A largely helical site that mixes hydrophobic side chains with charged ones poses a double problem: a binder must cover the greasy surface closely without stranding charges away from water. Here the site belonged to an Asp23/Gls24 family envelope stress response protein from Shuttleworthia, and the binder was a nanobody with three variable loops, CDR1 to CDR3.

Target sequence: MAENHFAINEGVNVANDVFSIIAGLAACEVDGVSSLGGNLDAGSISKTTSSKLSRSVRLVRADDNTLRVAIIINLEFGYEIPKVCAQVQDRIKTTVENMTGLKVSEVNVRVEGVRLS

Starting nanobody: QVQLVESGGGLVQAGGSLRLSCAASGSISSIVLMGWYRQAPGKQRDFLAVIADSGQIAYADSVKGRFTISRDNAKNTAYLQMNSLKVEDTAVYYCAASPTYSGPFQYWGQGTQVTVSS

In silico complex, binder last:
């Protein structure tokens, strides 16, 4: 069965910049996350343009009244990648659901790089 | 500390319009998000709309196209313009505010009743 993979470059981008900011900041709260893709750090997320943010965070409304999230992150050196990614998925799901009341059916996390210094 | 006071609720016929206001006072320089929720009898509180201090907005699908959130930062007031009202929009409407983009909302108003009659 072919799965509907949601990736940063696929699907219809939801023009809900507040939710993208919420998701991005939630990811950056997880220990081991150094920045979003393109080295967009936590202090810059709420201040950047929608165009720049959408390169690292996208939210898409699914047919069943749920949200799908795609996010690109950079990690700090010395962290277990699968563990950090799972924590990011959980933090985004919890934060977005609490703020919006919508269910999050998928959080796709891609690691762009690891910060060495 | 932030206090939120909603106003503008009332009785309206189906198809009508109302504009809700939420005035913020106190330590308001810290408010980043303002939002609107509603709660009908016997139901969970539903998200409606949120607006950031930068002007970025999100809506629940159930109200998109009918409701418009706006914010006057000089007056520290958020508005919810509600058009094409339906009986199922009957609820207590709550204003909420947060000093951060992370949840949950820290400050809540006491609510204002909106009743839509057929």
């Amino acid at each position: 069965m072919a799965e509907n993979h949601f990736a940063i470059n696929e699907g219809v981008n939801v023009a809900n910049d507040v939710f993208s900011i919420i998701a991005g900041l939630a990811a950056c709260e997880v220990d081991g996350v150094s920045s979003l893709g393109g080295n967009l750090d936590a202090g810059s997320i709420s201040k950047t343009t929608s165009s720049k943010l959408s390169r690292s965070v996208r939210l898409v409304r699914a047919d069943d009244n749920t949200l799908r999230v795609a996010i690109i992150i950079n990690l700090e050196f010395g962290y277990e990648i699968p563990k950090v990614c799972a924590q990011v998925q959980d933090r985004i799901k919890t934060t977005v659901e609490n703020m919006t009341g919508l269910k999050v059916s998928e959080v796709n996390v891609r690691v762009e790089g690891v910060r060495l210094s | 500390q932030v206090q939120l006071v909603e106003s503008g609720g009332g009785l309206v016929q189906a198809g009508g319009s109302l504009r809700l206001s939420c005035a913020a006072s106190g330590s308001i320089s810290s408010i980043v998000l303002m939002g609107w929720y509603r709660q009908a009898p016997g139901k969970q509180r539903d998200f409606l709309a949120v607006i950031a201090d930068s002007g970025q907005i999100a809506y629940a699908d159930s109200v998109k196209g009918r409701f418009t959130i706006s914010r006057d930062n000089a007056k520290n007031t958020a508005y919810l313009q509600m058009n094409s009202l339906k009986v199922e929009d009957t609820a207590v409407y709550y204003c909420a505010a947060s000093p951060t983009y992370s949840g949950p909302f820290q400050y809540w108003g006491q609510g204002t009743q909106v009743t839509v009659s057929s």

All structures and outcomes were computed, so they are predictions of binding rather than measurements. Residues are numbered sequentially along each chain, not by an antibody scheme, and mutations always refer to the nanobody. Each variant was built on the running best and compared with it. At first this was the starting nanobody, which could not be placed reliably on the target.

## Variant 1

V50S in CDR2 and Y101K in CDR3 replaced two residues with no known target partners. Predicted binding was weaker. Both changes reduced hydrophobic character, but without a dependable structure the cause remained open.

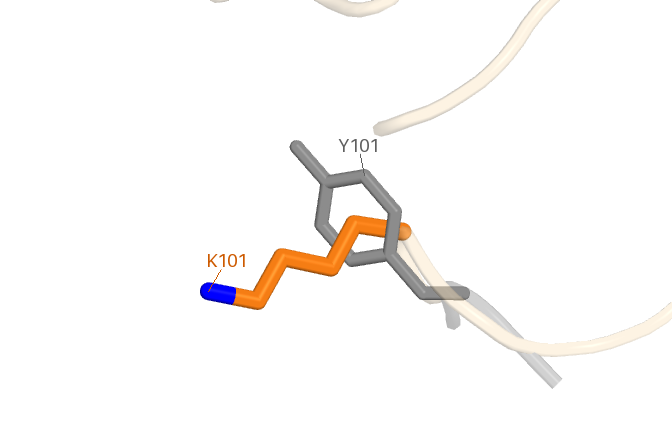
Y101K, with the old side chain gray and the new one orange; target residues, blue in other close-ups, lie too far away to be drawn. In every panel, a dashed line is a polar contact in that particular model; the text follows the consensus of the predictions, so the two can differ.

## Variant 2

Q56Y put an aromatic ring in CDR2, while Y101D exchanged one in CDR3 for an acid. Neither old residue had assignable contacts. The modelled interaction got weaker, and no trustworthy arrangement emerged to explain why.

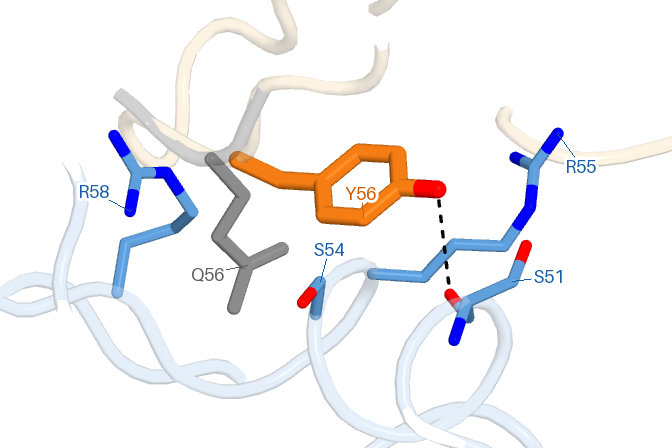
Q56Y with target S51, S54, R55 and R58, the old binder overlaid on the new pose.

## Variant 3

I31L in CDR1, Q56N and I57T in CDR2, and Y101V in CDR3 altered residues whose partners were unknown. This variant was expected to be a weaker binder. Three side chains had shrunk, but their placement was too uncertain to interpret.

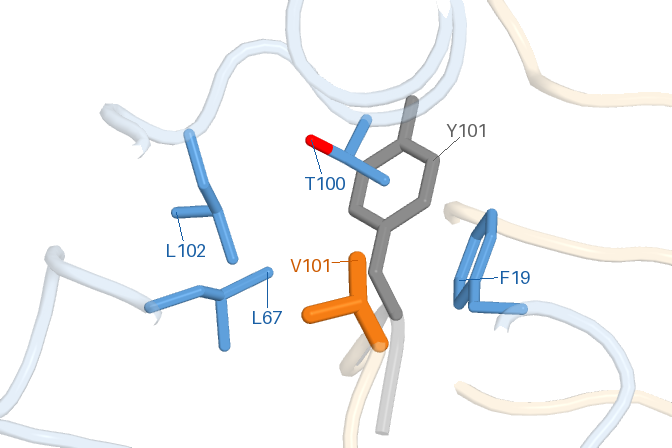
Y101V with target F19, L67, T100 and L102, the old binder overlaid on the new pose.

## Variant 4

Q56M accompanied three CDR3 mutations, Y101N, S102N and P104L, again at positions without established contacts. Predicted binding weakened. Removing proline can loosen a loop, though the unresolved docking offered no test of that idea.

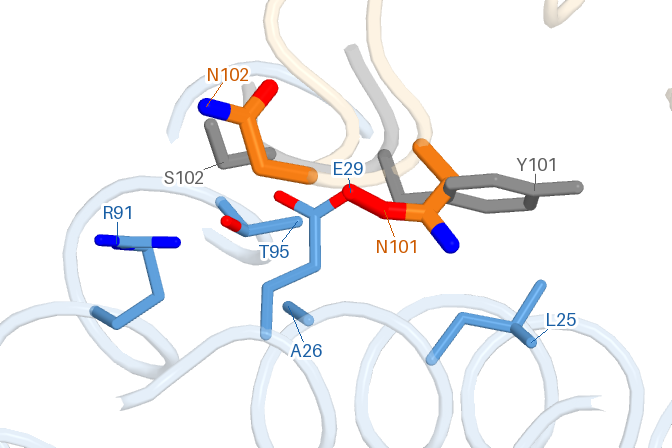
Y101N and S102N with target L25, A26, E29, R91 and T95, the old binder overlaid on the new pose.

## Variant 5

V50F and Y101M offered hydrophobic side chains of new shapes where no partners had been defined. The result was a weaker modelled interaction and another doubtful placement. Keeping both positions greasy was apparently not enough.

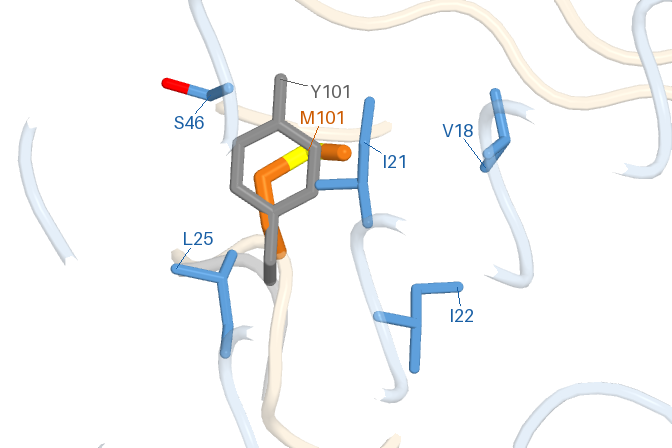
Y101M with target V18, I21, I22, L25 and S46.

## Variant 6

V50R and Y101S gave the same unplaced pair a positive charge and a small hydroxyl. A weaker binder was predicted. No reliable complex showed whether the arginine had found a partner.

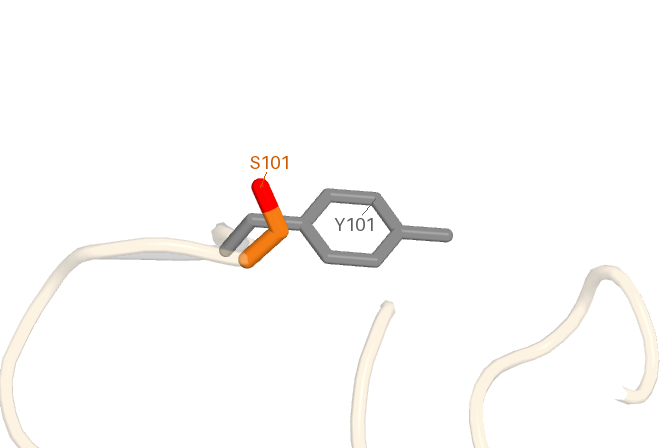
Y101S, the old binder overlaid on the new pose, with no target residue near enough to draw.

## Variant 7

V50F and G103F added rings to CDR2 and CDR3 in place of small residues with undetermined contacts. Computed binding was weaker. Crowding was conceivable, but the binding mode stayed unsettled.

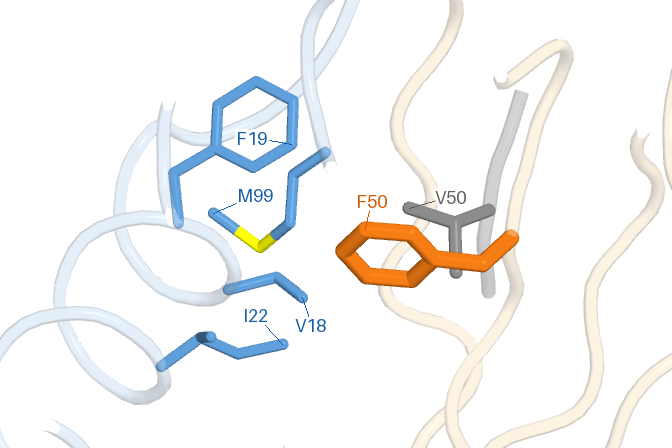
V50F with target V18, F19, I22 and M99.

## Variant 8

L33D brought an acid into CDR1 alongside Y101V; neither original residue had a known partner. The modelled interaction weakened, with no credible geometry to account for it. The starting nanobody remained the running best.

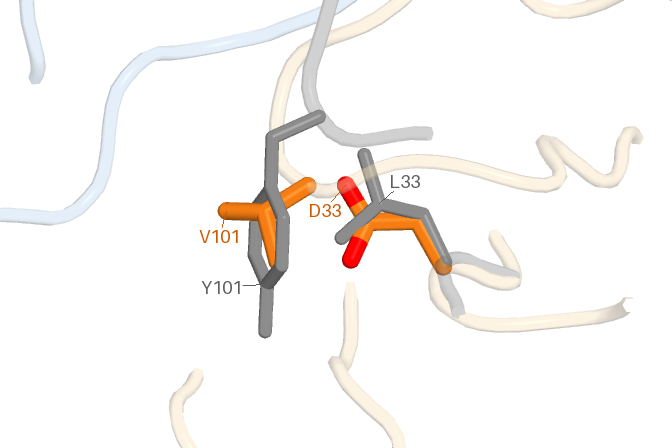
Y101V and L33D, the old binder overlaid on the new pose, with no target residue within drawing range.

## Variant 9

Q56K in CDR2 and G103R in CDR3 placed positive charges at two positions that lacked defined contacts. Predicted binding was stronger, and this became the running best.

The nanobody now had a credible pose. Its K56 lay against target D17 and I21 and hydrogen-bonded to the backbone of S46, while its R103 only grazed target M99. Lysine plausibly suited this spot because its hydrocarbon stem can cover a nonpolar neighbor while its amine reaches a carbonyl. The two mutations nevertheless shared the credit.

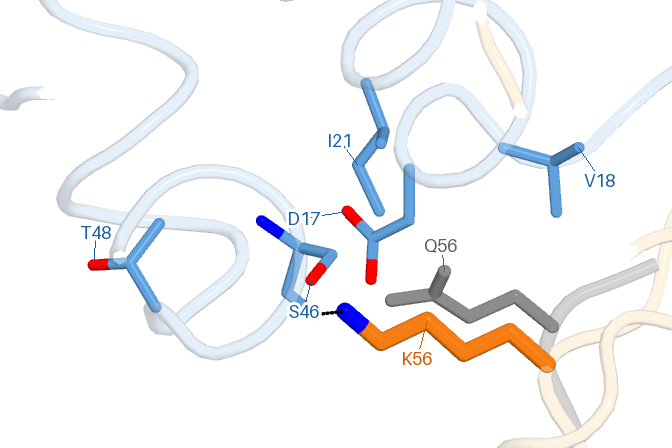
Q56K with target D17, V18, I21, S46 and T48.

## Variant 10

L33F, A58S, Y59S and S102R spanned all three loops. Nanobody L33 had brushed target I22 and M99, A58 had rested against F19, S102 had hydrogen-bonded to E29, and Y59 had no lasting partner. Predicted binding was far weaker, and the pose became unreliable. A hydroxyl beside target F19 or disruption of the bond to E29 might have contributed.

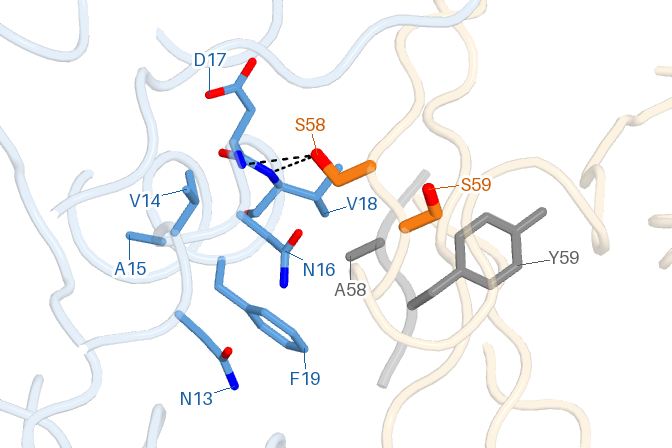
A58S and Y59S with target residues N13 through F19.

## Variant 11

V50L enlarged a CDR2 residue touching target V18 and F19, and A58G stripped away a methyl group touching F19. The modelled interaction was essentially unchanged, so neither mutation was kept.

Nanobody L50 retained both partners, while G58 skimmed target N16, V18 and F19. The pose shifted, adding hydrogen bonds from nanobody K56 to the target's T48 backbone and from the nanobody's Y59 backbone to target R61. These gains may have offset looser packing at position 58.

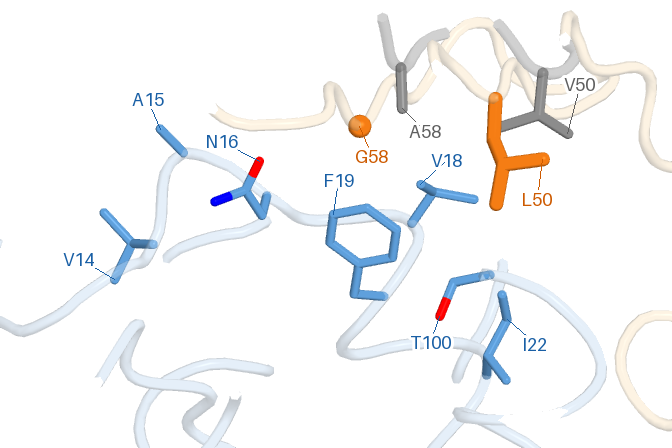
V50L and A58G with target N16, V18, F19, I22 and T100.

## Variant 12

Y59F removed a hydroxyl from a residue with no persistent contact, and Y101D replaced a ring lying across target I21, I22, L25 and S46. The variant was expected to bind more weakly, and its orientation was uncertain. Aspartate seemed the likelier culprit, since burying a carboxylate against hydrocarbon is costly.

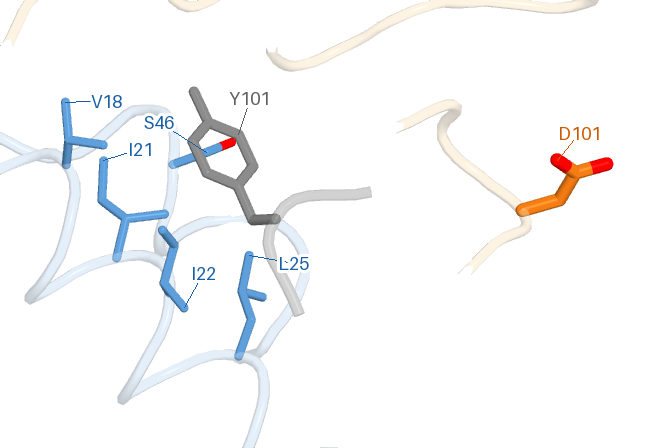
Y101D with target V18, I21, I22, L25 and S46, the variant overlaid on the earlier pose.

## Variant 13

K56R changed the residue that touched target D17 and I21 and bonded to the S46 backbone, while Y101I replaced the ring over I21, I22, L25 and S46. The modelled interaction got much weaker, leaving no dependable pose. Charge and hydrophobicity were broadly conserved, so shape may have mattered at either position.

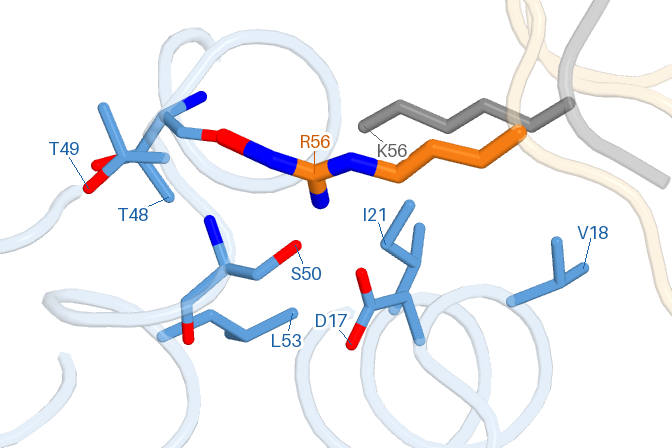
K56R with target D17, V18, I21, T48, T49, S50 and L53.

## Variant 14

L33I moved the branch point of a side chain lightly touching target I22 and M99, and Y101V shortened the one covering I21, I22, L25 and S46. Weaker binding was predicted, with the nanobody no longer securely placed. Valine may have left space that isoleucine could not fill from CDR1.

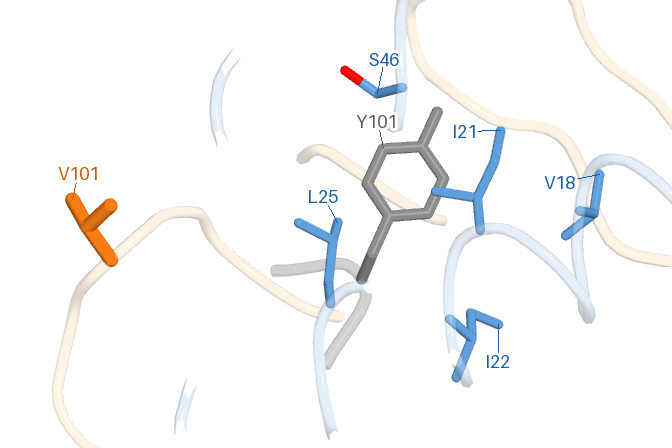
Y101V with target V18, I21, I22, L25 and S46, the variant overlaid on the earlier pose.

## Variant 15

A52L and S54T enlarged two CDR2 residues that had no regular contact. In CDR3, Y101V replaced the ring over target I21, I22, L25 and S46, and P104G removed a proline grazing N98 and M99. Predicted binding was far stronger, and all four entered the running best.

The pose shifted. Nanobody L52 settled against target V18 and I21, and T54 brushed S46. V101 met target I22, L25 and A26, its backbone hydrogen-bonding to E29, while G104 lightly touched T95, N98 and M99. Nanobody L33 now pressed against target I22 and M99, and K56 gained a bond to the T48 backbone.

Y101V had appeared in three variants with weaker predicted binding, so context probably mattered. Leucine may have taken over the tyrosine's coverage of target I21, while glycine let CDR3 adjust.

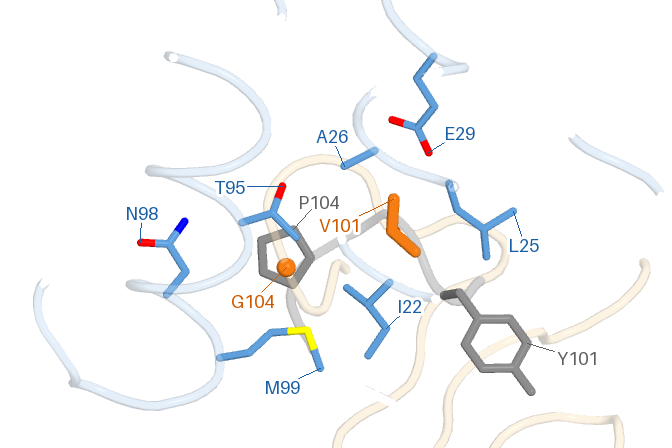
Y101V and P104G with target I22, L25, A26, E29, T95, N98 and M99.

## Variant 16

V32L lengthened a CDR1 residue without a consistent partner, and I57A trimmed a CDR2 residue skimming target N16 and V18. The variant was expected to be a stronger binder and became the running best. Nanobody L32 just reached target L25, and A57 kept a faint contact with V18. Such marginal contacts did little to explain the gain.

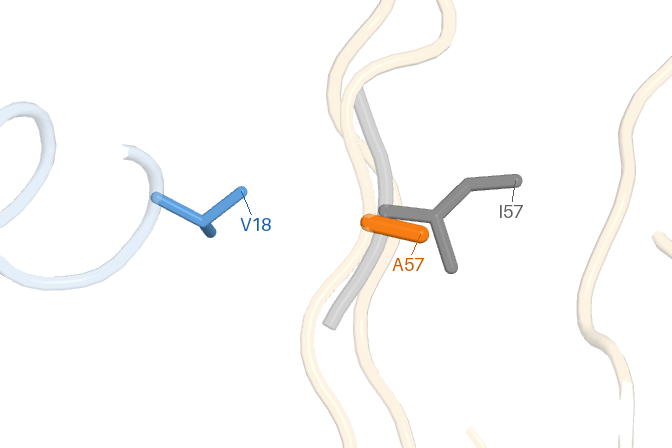
I57A with target V18.

## Variant 17

L52Y, K56M, A57Y and A58M remodelled CDR2. L52 had covered target V18 and I21, and K56 had touched I21 and bonded to the S46 and T48 backbones. A57 had grazed target V18, and A58 had sat against V18 and F19. Predicted binding was much weaker, and no convincing pose survived. Methionine could not replace lysine's hydrogen bonds, and three larger side chains probably crowded the helix.

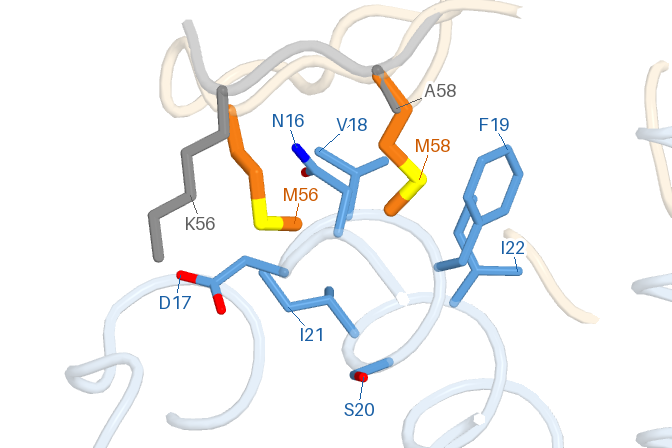
K56M and A58M with target residues N16 through I22, the variant overlaid on the earlier pose.

## What the target wants

The overall best was variant 16, carrying V32L, A52L, S54T, Q56K, I57A, Y101V, G103R and P104G. Its interface was modelled with confidence, and its predicted binding was far stronger than the starting nanobody's.

Final nanobody: QVQLVESGGGLVQAGGSLRLSCAASGSISSILLMGWYRQAPGKQRDFLAVILDTGKAAYADSVKGRFTISRDNAKNTAYLQMNSLKVEDTAVYYCAASPTVSRGFQYWGQGTQVTVSS

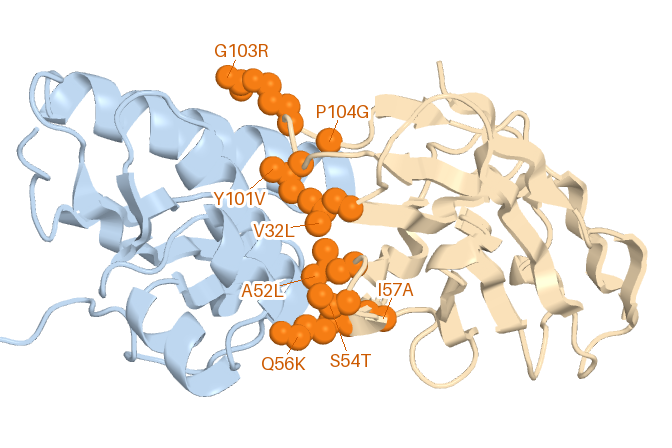
The final complex, with the target pale blue, the nanobody pale orange and side chains that differ from the start as orange spheres.

The predictions favored small to medium aliphatic side chains at nanobody positions 33, 50, 52, 58 and 101, spread over target V18, F19, I21, I22, L25 and A26. Aromatics served a neighboring patch: framework Y37 and F47, with F105 of CDR3, surrounded target M99, and Y37 also hydrogen-bonded to its backbone.

Polar groups were favored where they had partners. Nanobody K56 bonded to the target's S46 and T48 backbones, the backbones of V101 and S102 engaged target E29, and framework D61 formed a salt bridge with target R61. Nanobody R103 paired with target D90 and hydrogen-bonded to T94, T95 and N98, despite lying close to the like charge of R91.

No mutation was tested alone, so the cautions apply to combinations. The predictions disfavored those that put charge at position 101, replaced K56, or loaded CDR2 with bulky residues, and they favored valine at 101 only alongside A52L, S54T and P104G.